Mutations in a minibinder against an Anaeromyxobacter XRE family transcriptional regulator

Target, an XRE family transcriptional regulator from Anaeromyxobacter (possibly a single domain): MKVNDRLRAQRTKLGLTDAEVASGAQLSRDEFRDLEQHEDEAVHVLHLRNLRLLCEVLGVDALDLLGIPCASCAGSDVGRSRGGRHDVVRERRVALGLSQADLADRIGFEAGVVDDIERDPDYLERWSAGLVLSLAEVLAVPPQVLLDVRCPKCGR

Starting binder: MPKLARILQLVEDIVEENAGASADEMVEAIYEAKERNKDDDAYVEALEQLIYKVRKAKKEAEQ

Here is the predicted structure of the unmutated complex.
């Protein structure tokens, strides 16, 4: 089931209007309607801050909404850092032998963007889920680490 | 027109309007578009990727 279909199904299940969900997620009604009508909007347009609010309004887990299995429930180490996801990015980049410019080149940005990501645990909140997933893939880390979400089943 | 399509249209319009310009002139136009859209993270994200692509193309052409 695609993300837009999951959004519509969950809103309908809860008996909420598009206006109520949009208000709770701090989106315009038109923005939320786009998320329900077009399969790619939630992944490429919606930034993580609003994704969190949307999940809260709909009472759904972000990993389930995005169709991403929990790495820990699947038997893998999640690999969190004590400092948070910005430290995971730096540690994994260094472990892979990549300069900040090398990593930036792989995700399609100038090197200063990687420096911003590594200095601020909240920088990724302004990015689309699609970009964060691409970063997780390049670094070979579970998406839940960079999305900064905990699995509701195992807490990891 | 969904928001993703509107963003992609803006990117295409910038490239077309600046087709004869230098890479530096095109990057300046992209920065102006980024400032106009600075409150919308989806637009900012796409425009930052466009800056990267323009500069990469210039660098590769100089090799």
């Amino acid at each position: 089931m695609k993300v837009n279909d999951r959004l519509r199904a969950q809103r309908t299940k809860l008996g909420l209007t598009d206006a109520e969900v949009a208000s709770g997620a701090q989106l315009s009604r038109d923005e939320f309607r786009d998320l329900e009508q077009h399969e790619d909007e939630a992944v490429h347009v919606l930034h993580l801050r609003n994704l969190r609010l949307l999940c809260e309004v709909l009472g759904v887990d972000a990993l389930d909404l995005l169709g991403i299995p929990c790495a820990s429930c699947a038997g893998s180490d999640v690999g969190r850092s004590r400092g948070g996801r910005h430290d995971v990015v730096r540690e994994r980049r260094v472990a892979l032998g990549l300069s900040q410019a090398d990593l930036a080149d792989r995700i399609g940005f100038e090197a200063g963007v990687v420096d911003d990501i590594e200095r601020d645990p909240d920088y990724l909140e302004r990015w689309s889920a699609g970009l964060v997933l691409s970063l997780a893939e390049v670094l070979a880390v579970p998406p839940q680490v960079l999305l900064d979400v905990r699995c509701p089943k195992c807490g990891r | 027109m969904p928001k993703l399509a509107r963003i992609l249209q803006l990117v295409e319009d910038i490239v077309e309007e600046n087709a004869g310009a230098s890479a530096d002139e095109m990057v300046e136009a992209i920065y102006e578009a980024k400032e106009r859209n600075k409150d919308d993270d989806a637009y900012v994200e796409a425009l930052e990727q466009l800056i990267y692509k323009v500069r990469k193309a210039k660098k590769e052409a100089e090799q």

All structures and binding effects here are computed predictions, not measurements.

1. E45D/E48G is far inferior by the score to the starting binder, which remains the parent sequence. In the parent, binder Glu45 hydrogen-bonds to target Ser128 and touches Trp127 and Leu131, while binder Glu48 rests on target Phe109. The variant cannot be placed reliably. Glycine may cost packing and loosen helix 3, but the two mutations are not separated.

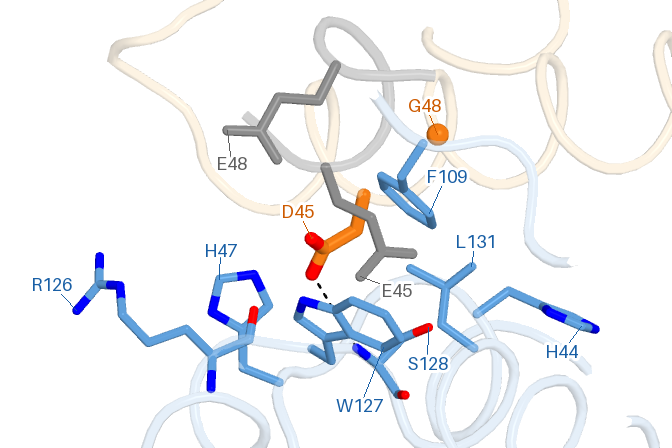
E45D/E48G near target Phe109, Trp127, Ser128 and Leu131, with old side chains gray, new ones orange and target residues blue. In every panel, a dashed line is a polar contact in that particular model; only those that persist from model to model count as bonds in the text.

2. A42R/K56R is predicted to impair binding greatly. In the parent's helix 3, Ala42 sits against target Val45 and Lys56 only grazes target Asp105. Arginine may be too bulky at position 42, though the modelled complex is too uncertain to show this.

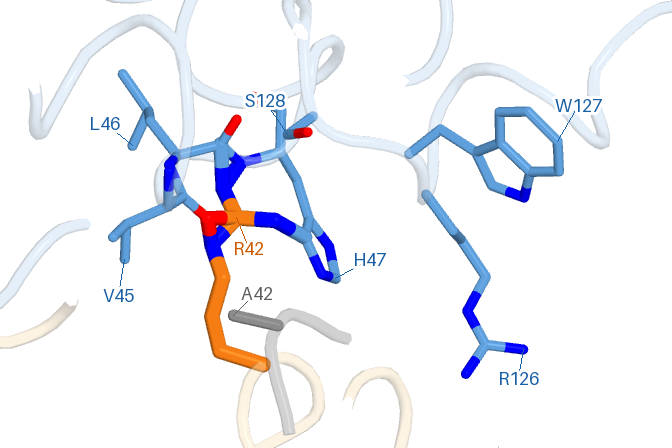
A42R near target Val45, His47 and Arg126.

3. For R55K/K56F, the predicted effect is strongly negative. Binder Arg55 originally forms a salt bridge with target Glu110. Lysine has less reach, and phenylalanine removes a positive charge near target Asp105. Either could weaken the match to these acidic residues, but no dependable pose emerges.

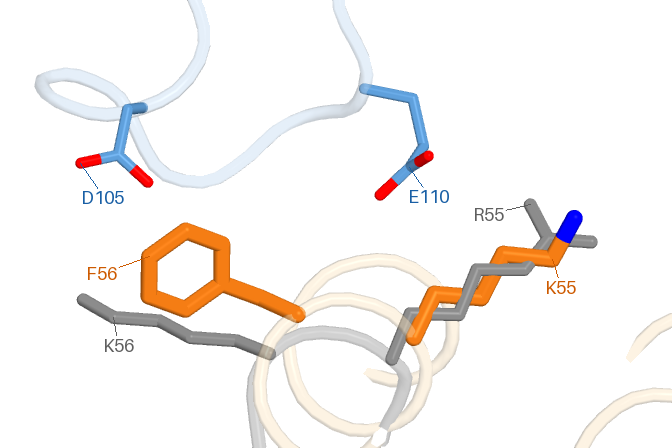
R55K/K56F overlaid on the parent pose, beside target Asp105 and Glu110.

4. R6H/Q49F is much less likely to bind, by the model. In the parent, Arg6 of helix 1 brushes target Asp34, and Gln49 of helix 3 lies against target Phe109. Two phenylalanines could pack together in principle, but the variant's placement is uncertain and the cause unresolved.

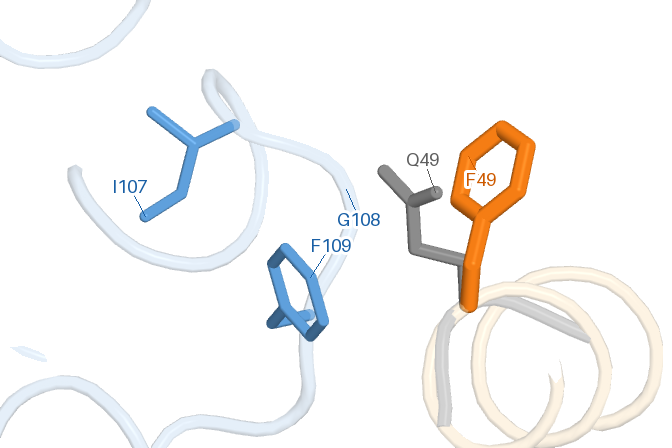
Q49F overlaid on the parent pose, beside target Ile107, Gly108 and Phe109.

5. P2V/R6M is markedly inferior by the score. In the binder's N-terminal loop, Val2 keeps proline's contact with target His38 and adds Glu41, while Met6 has no stable partner. Binder Lys3 loses its backbone hydrogen bond to target Asp34. Removing the arginine's charge near an acidic surface may contribute.

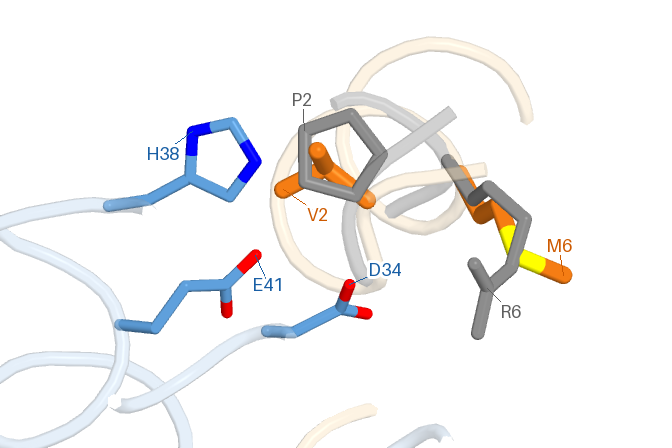
P2V/R6M near target Asp34, His38 and Glu41.

6. K3Y/E48D is predicted to impair binding. Binder Tyr3 retains the backbone hydrogen bond to target Asp34 and the contact with Val45, but lacks lysine's salt bridge to Glu31. Binder Asp48 still meets target Phe109. The lost positive charge or the shorter side chain at 48 could be responsible.

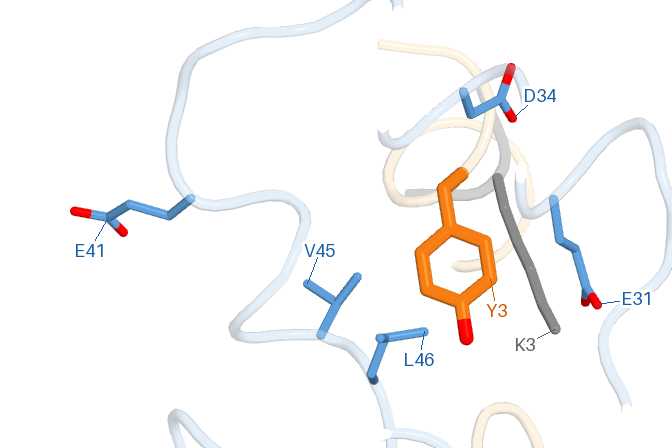
K3Y near target Glu31, Asp34 and Val45.

7. P2T/L4M is superior by the score and becomes the parent sequence. Binder Thr2 touches target Asp34 and Glu41 as well as His38. Met4, like leucine, lies on target His44 and Val45 and bonds through its backbone to Glu41. The backbone bond of binder Lys3 moves from target Asp34 to Glu41. A closer fit around Glu41 may explain the pair's gain.

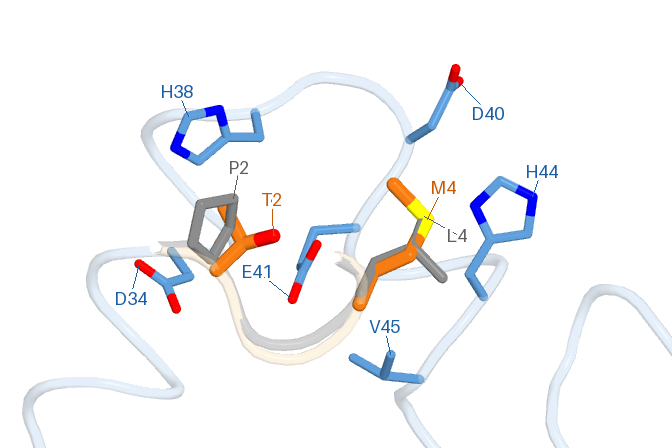
P2T/L4M near target Asp34, His38, Glu41, His44 and Val45.

8. A42M/Y52F has a strongly negative predicted effect. Binder Met42 extends to target Trp127 and Ser128 but lacks alanine's backbone bond to His47. Phe52 keeps tyrosine's packing against target Asp105, Gly108 and Phe109, without the hydrogen bond to Asp105. Binder Lys56 gains a salt bridge to that aspartate, while binder Thr2, Lys3 and Glu45 lose interactions. The polar losses may outweigh the added contacts.

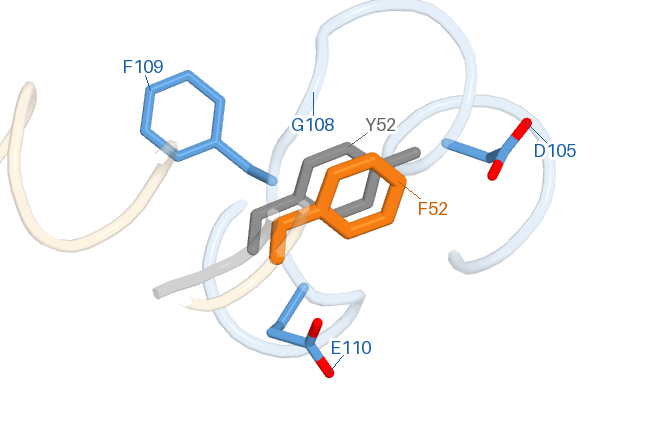
Y52F near target Asp105, Gly108 and Phe109.

9. M4R/E45D is predicted to improve binding, and both mutations are carried forward. Binder Arg4 preserves methionine's contacts. Asp45 stays against target Leu131 and trades hydrogen bonds with Ser128 for a salt bridge to Arg126. Binder Thr2 loses target Asp34, and binder Lys3 loses target Glu31. Better charge matching may underlie the gain. E45D also appears in variant 1, so its companion mutation or the background seems to matter.

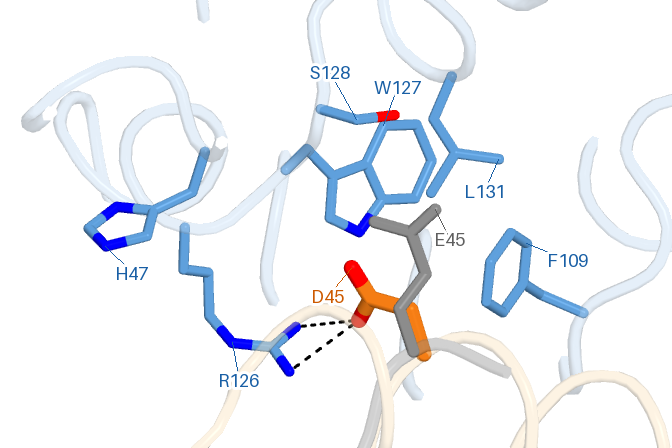
E45D near target Arg126, Ser128 and Leu131.

10. By the model, K3D/D41E is far less likely to bind. In the parent, Lys3 contacts target Glu41 and Val45, and the binder's Asp41 forms a salt bridge with target Arg126. The variant has no reliable placement. Repulsion between binder Asp3 and the nearby acidic surface is a plausible cause.

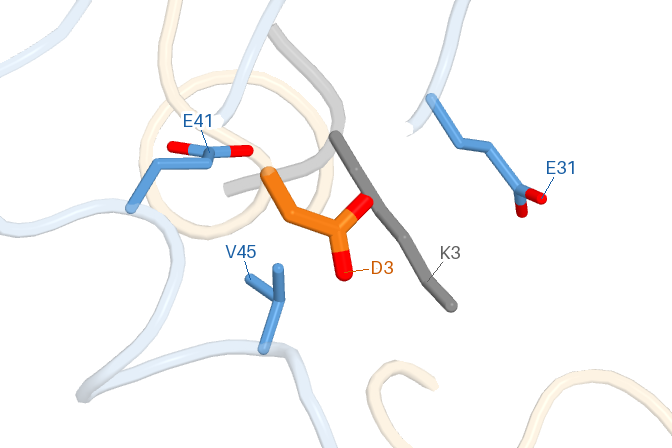
K3D overlaid on the parent pose, beside target Glu31, Glu41 and Val45.

11. The predicted effect of D41P/E48L is positive, making this variant the parent sequence. Binder Pro41 gives up the salt bridge to target Arg126 but rests against it and His47. Leu48 takes over glutamate's contact with target Phe109. Leucine suits an aromatic surface, and proline is often tolerated near the start of a helix, so either may help.

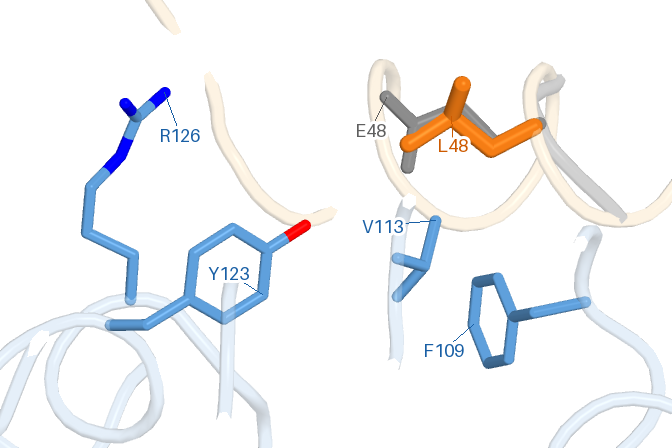
E48L near target Phe109, Val113 and Tyr123.

12. K3E/D45Q is far inferior by the score. Binder position 3, beside target Glu41, again turns negative, while position 45, against target Leu131, loses its charge. The new contacts are uncertain, but the result fits the repulsion proposed for variant 10.

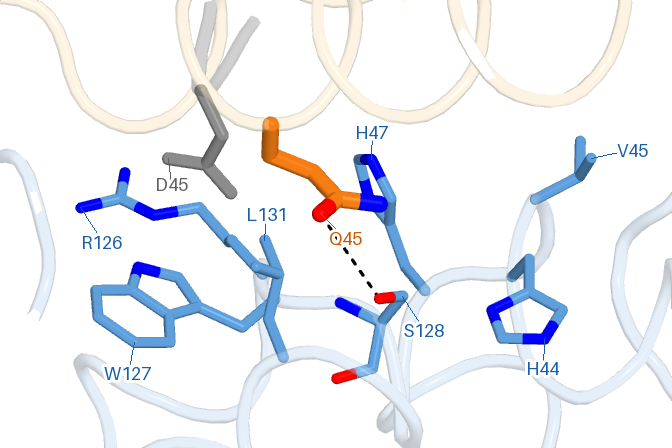
D45Q near target Arg126, Ser128 and Leu131.

13. P41F/Y52E is predicted to impair binding severely. A bulky ring replaces the binder proline beside target His47 and Arg126, and a carboxylate replaces the tyrosine bonded to target Asp105. Crowding, repulsion or lost aromatic packing could each explain why no convincing complex is modelled.

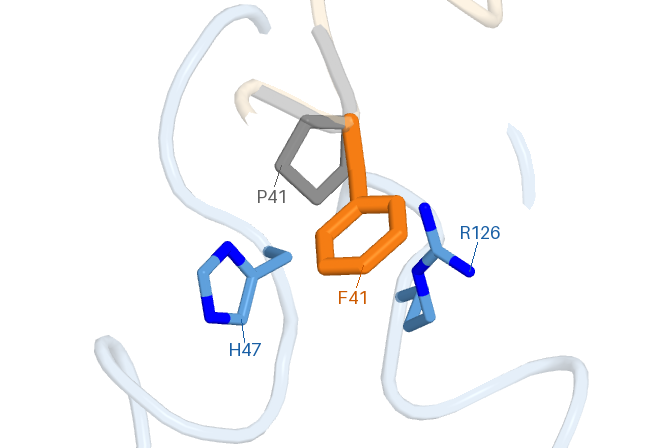
P41F overlaid on the parent pose, beside target His47 and Arg126.

14. With T2K/R4N, the predicted effect is strongly negative. The binder adopts a different pose, with positions 2 and 4 leaving target His38, Glu41, His44 and Val45. Lys2 and Asn4 instead form backbone-to-backbone hydrogen bonds with target Glu110 and Gly108, respectively. This suggests that the N-terminal residues help set the binder's orientation.

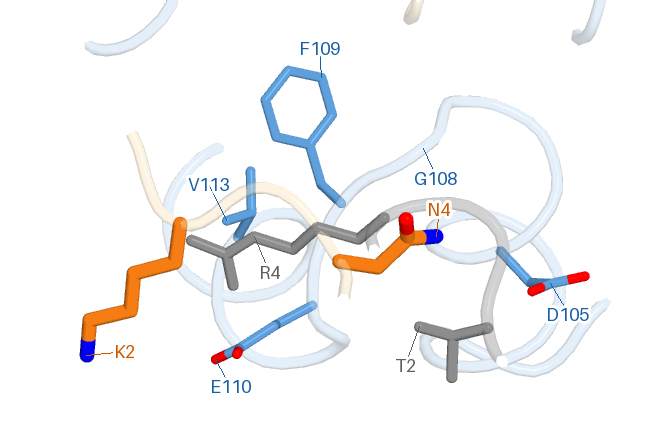
T2K/R4N near target Gly108, Phe109 and Glu110, with the parent binder overlaid on the new pose.

15. K38R/Y52K is much less likely to bind, by the model. Binder Lys38, in a loop, only skims target Arg126, so losing Tyr52 is the likelier cause. Lysine could pair with target Asp105 but offers no ring to cover Gly108 and Phe109. The variant's own contacts cannot be assigned.

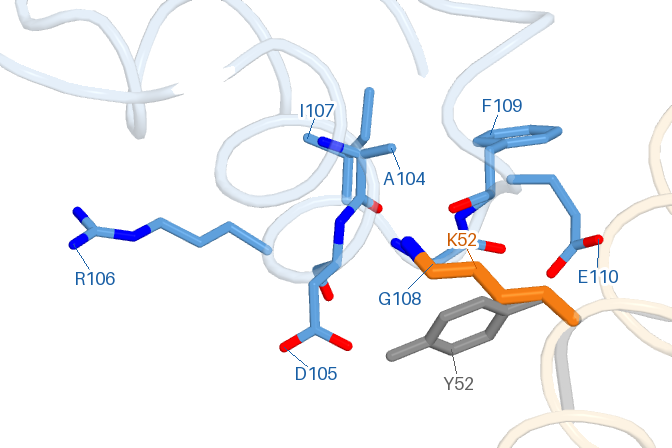
Y52K overlaid on the parent pose, beside target Asp105, Gly108 and Phe109.

16. M1G/R4K is greatly inferior by the score. In the parent, Met1 scarcely reaches target Asp34, whereas Arg4 lies across target His44 and Val45. The variant lacks a dependable pose despite retaining the charge. Side-chain shape at position 4 may matter, although glycine's contribution is unknown.

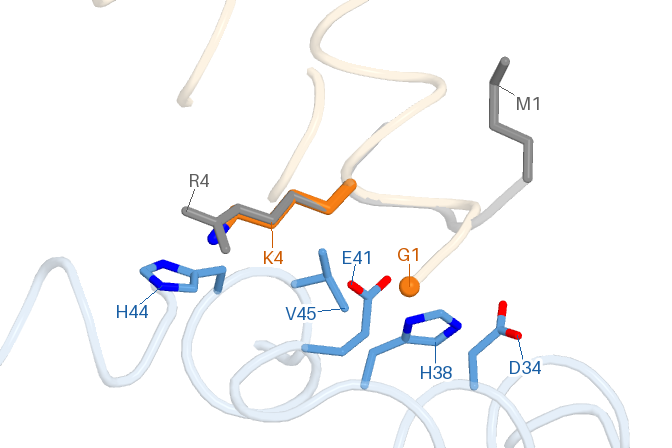
M1G/R4K overlaid on the parent pose, beside target Asp34, Glu41, His44 and Val45.

17. M1K/L48F is predicted to impair binding substantially. Binder Met1 is peripheral, while Leu48 sits directly against target Phe109. A larger, rigid ring may fit poorly there, but the complex is too uncertain to confirm this or exclude an effect of Lys1.

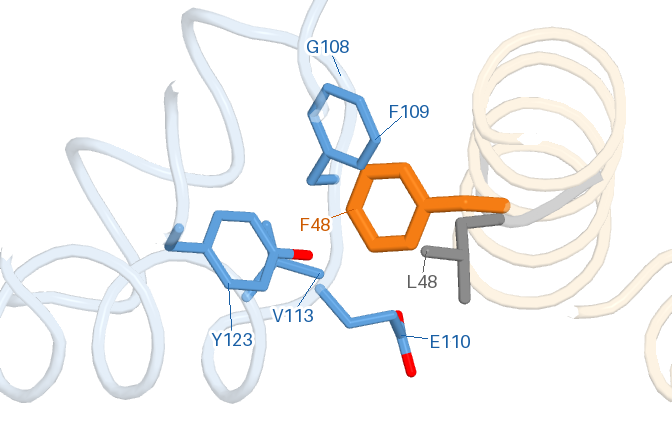
L48F overlaid on the parent pose, beside target Phe109, Val113 and Tyr123.

18. Y52Q/R55Y has a large negative predicted effect. The binder loses both the ring that covers target Gly108 and Phe109 and the charge that pairs with target Glu110. No trustworthy pose results, and either loss could account for it.

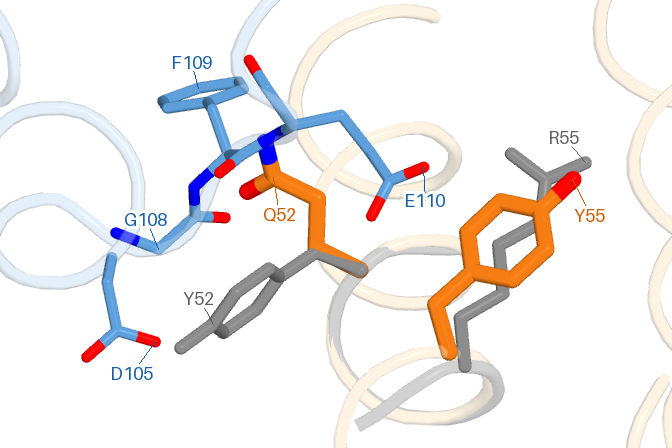
Y52Q/R55Y overlaid on the parent pose, beside target Asp105, Gly108, Phe109 and Glu110.

The best design is variant 11, which carries P2T/L4R/D41P/E45D/E48L relative to the starting binder. It is far superior to that binder by the score, and its interface is modelled with confidence.

Final binder: MTKRARILQLVEDIVEENAGASADEMVEAIYEAKERNKDDPAYVDALLQLIYKVRKAKKEAEQ

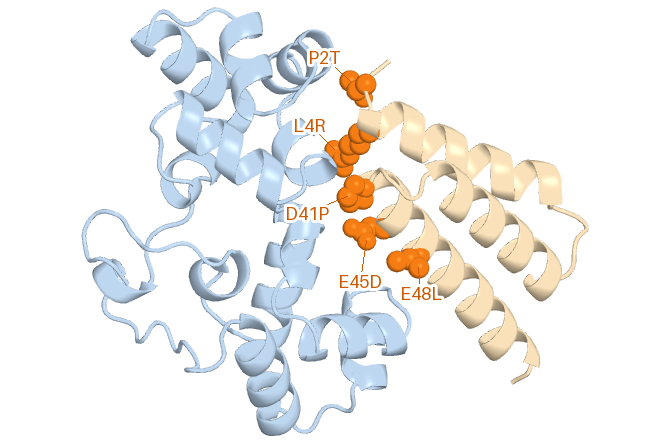
The final complex, with the target pale blue, the binder pale orange and side chains that differ from the start as orange spheres.

The predictions favor a binder that holds this target with both its N-terminal segment and helix 3. In the first, Thr2 lies against target His38 and Glu41, while Lys3 and Arg4 bond through their backbones to target Glu41 and cover Val45. Long side chains seem to suit positions 3 and 4, with lysine favored at 3. Leucine, methionine and arginine all reach target His44 from position 4.

In helix 3, the predictions favor compact Pro41 and Ala42 near target His47 and Val45, Asp45 against target Leu131, and aliphatic Leu48 on target Phe109. Binder Gln49 also meets that ring and hydrogen-bonds to the backbone of target Ile107. Tyr52 supplies a ring for target Gly108 and Phe109 and a hydroxyl for Asp105, and Arg55 supplies a positive charge for target Glu110.

The predictions disfavor variants with an acidic residue at binder position 3, asparagine or lysine at 4, bulky residues at 42, phenylalanine at 48 or 49, or any tested replacement of Tyr52 or Arg55. Variants altering the peripheral Met1, Arg6 or Lys56 also fare poorly. Because every variant pairs two mutations, these preferences for single positions remain inferences.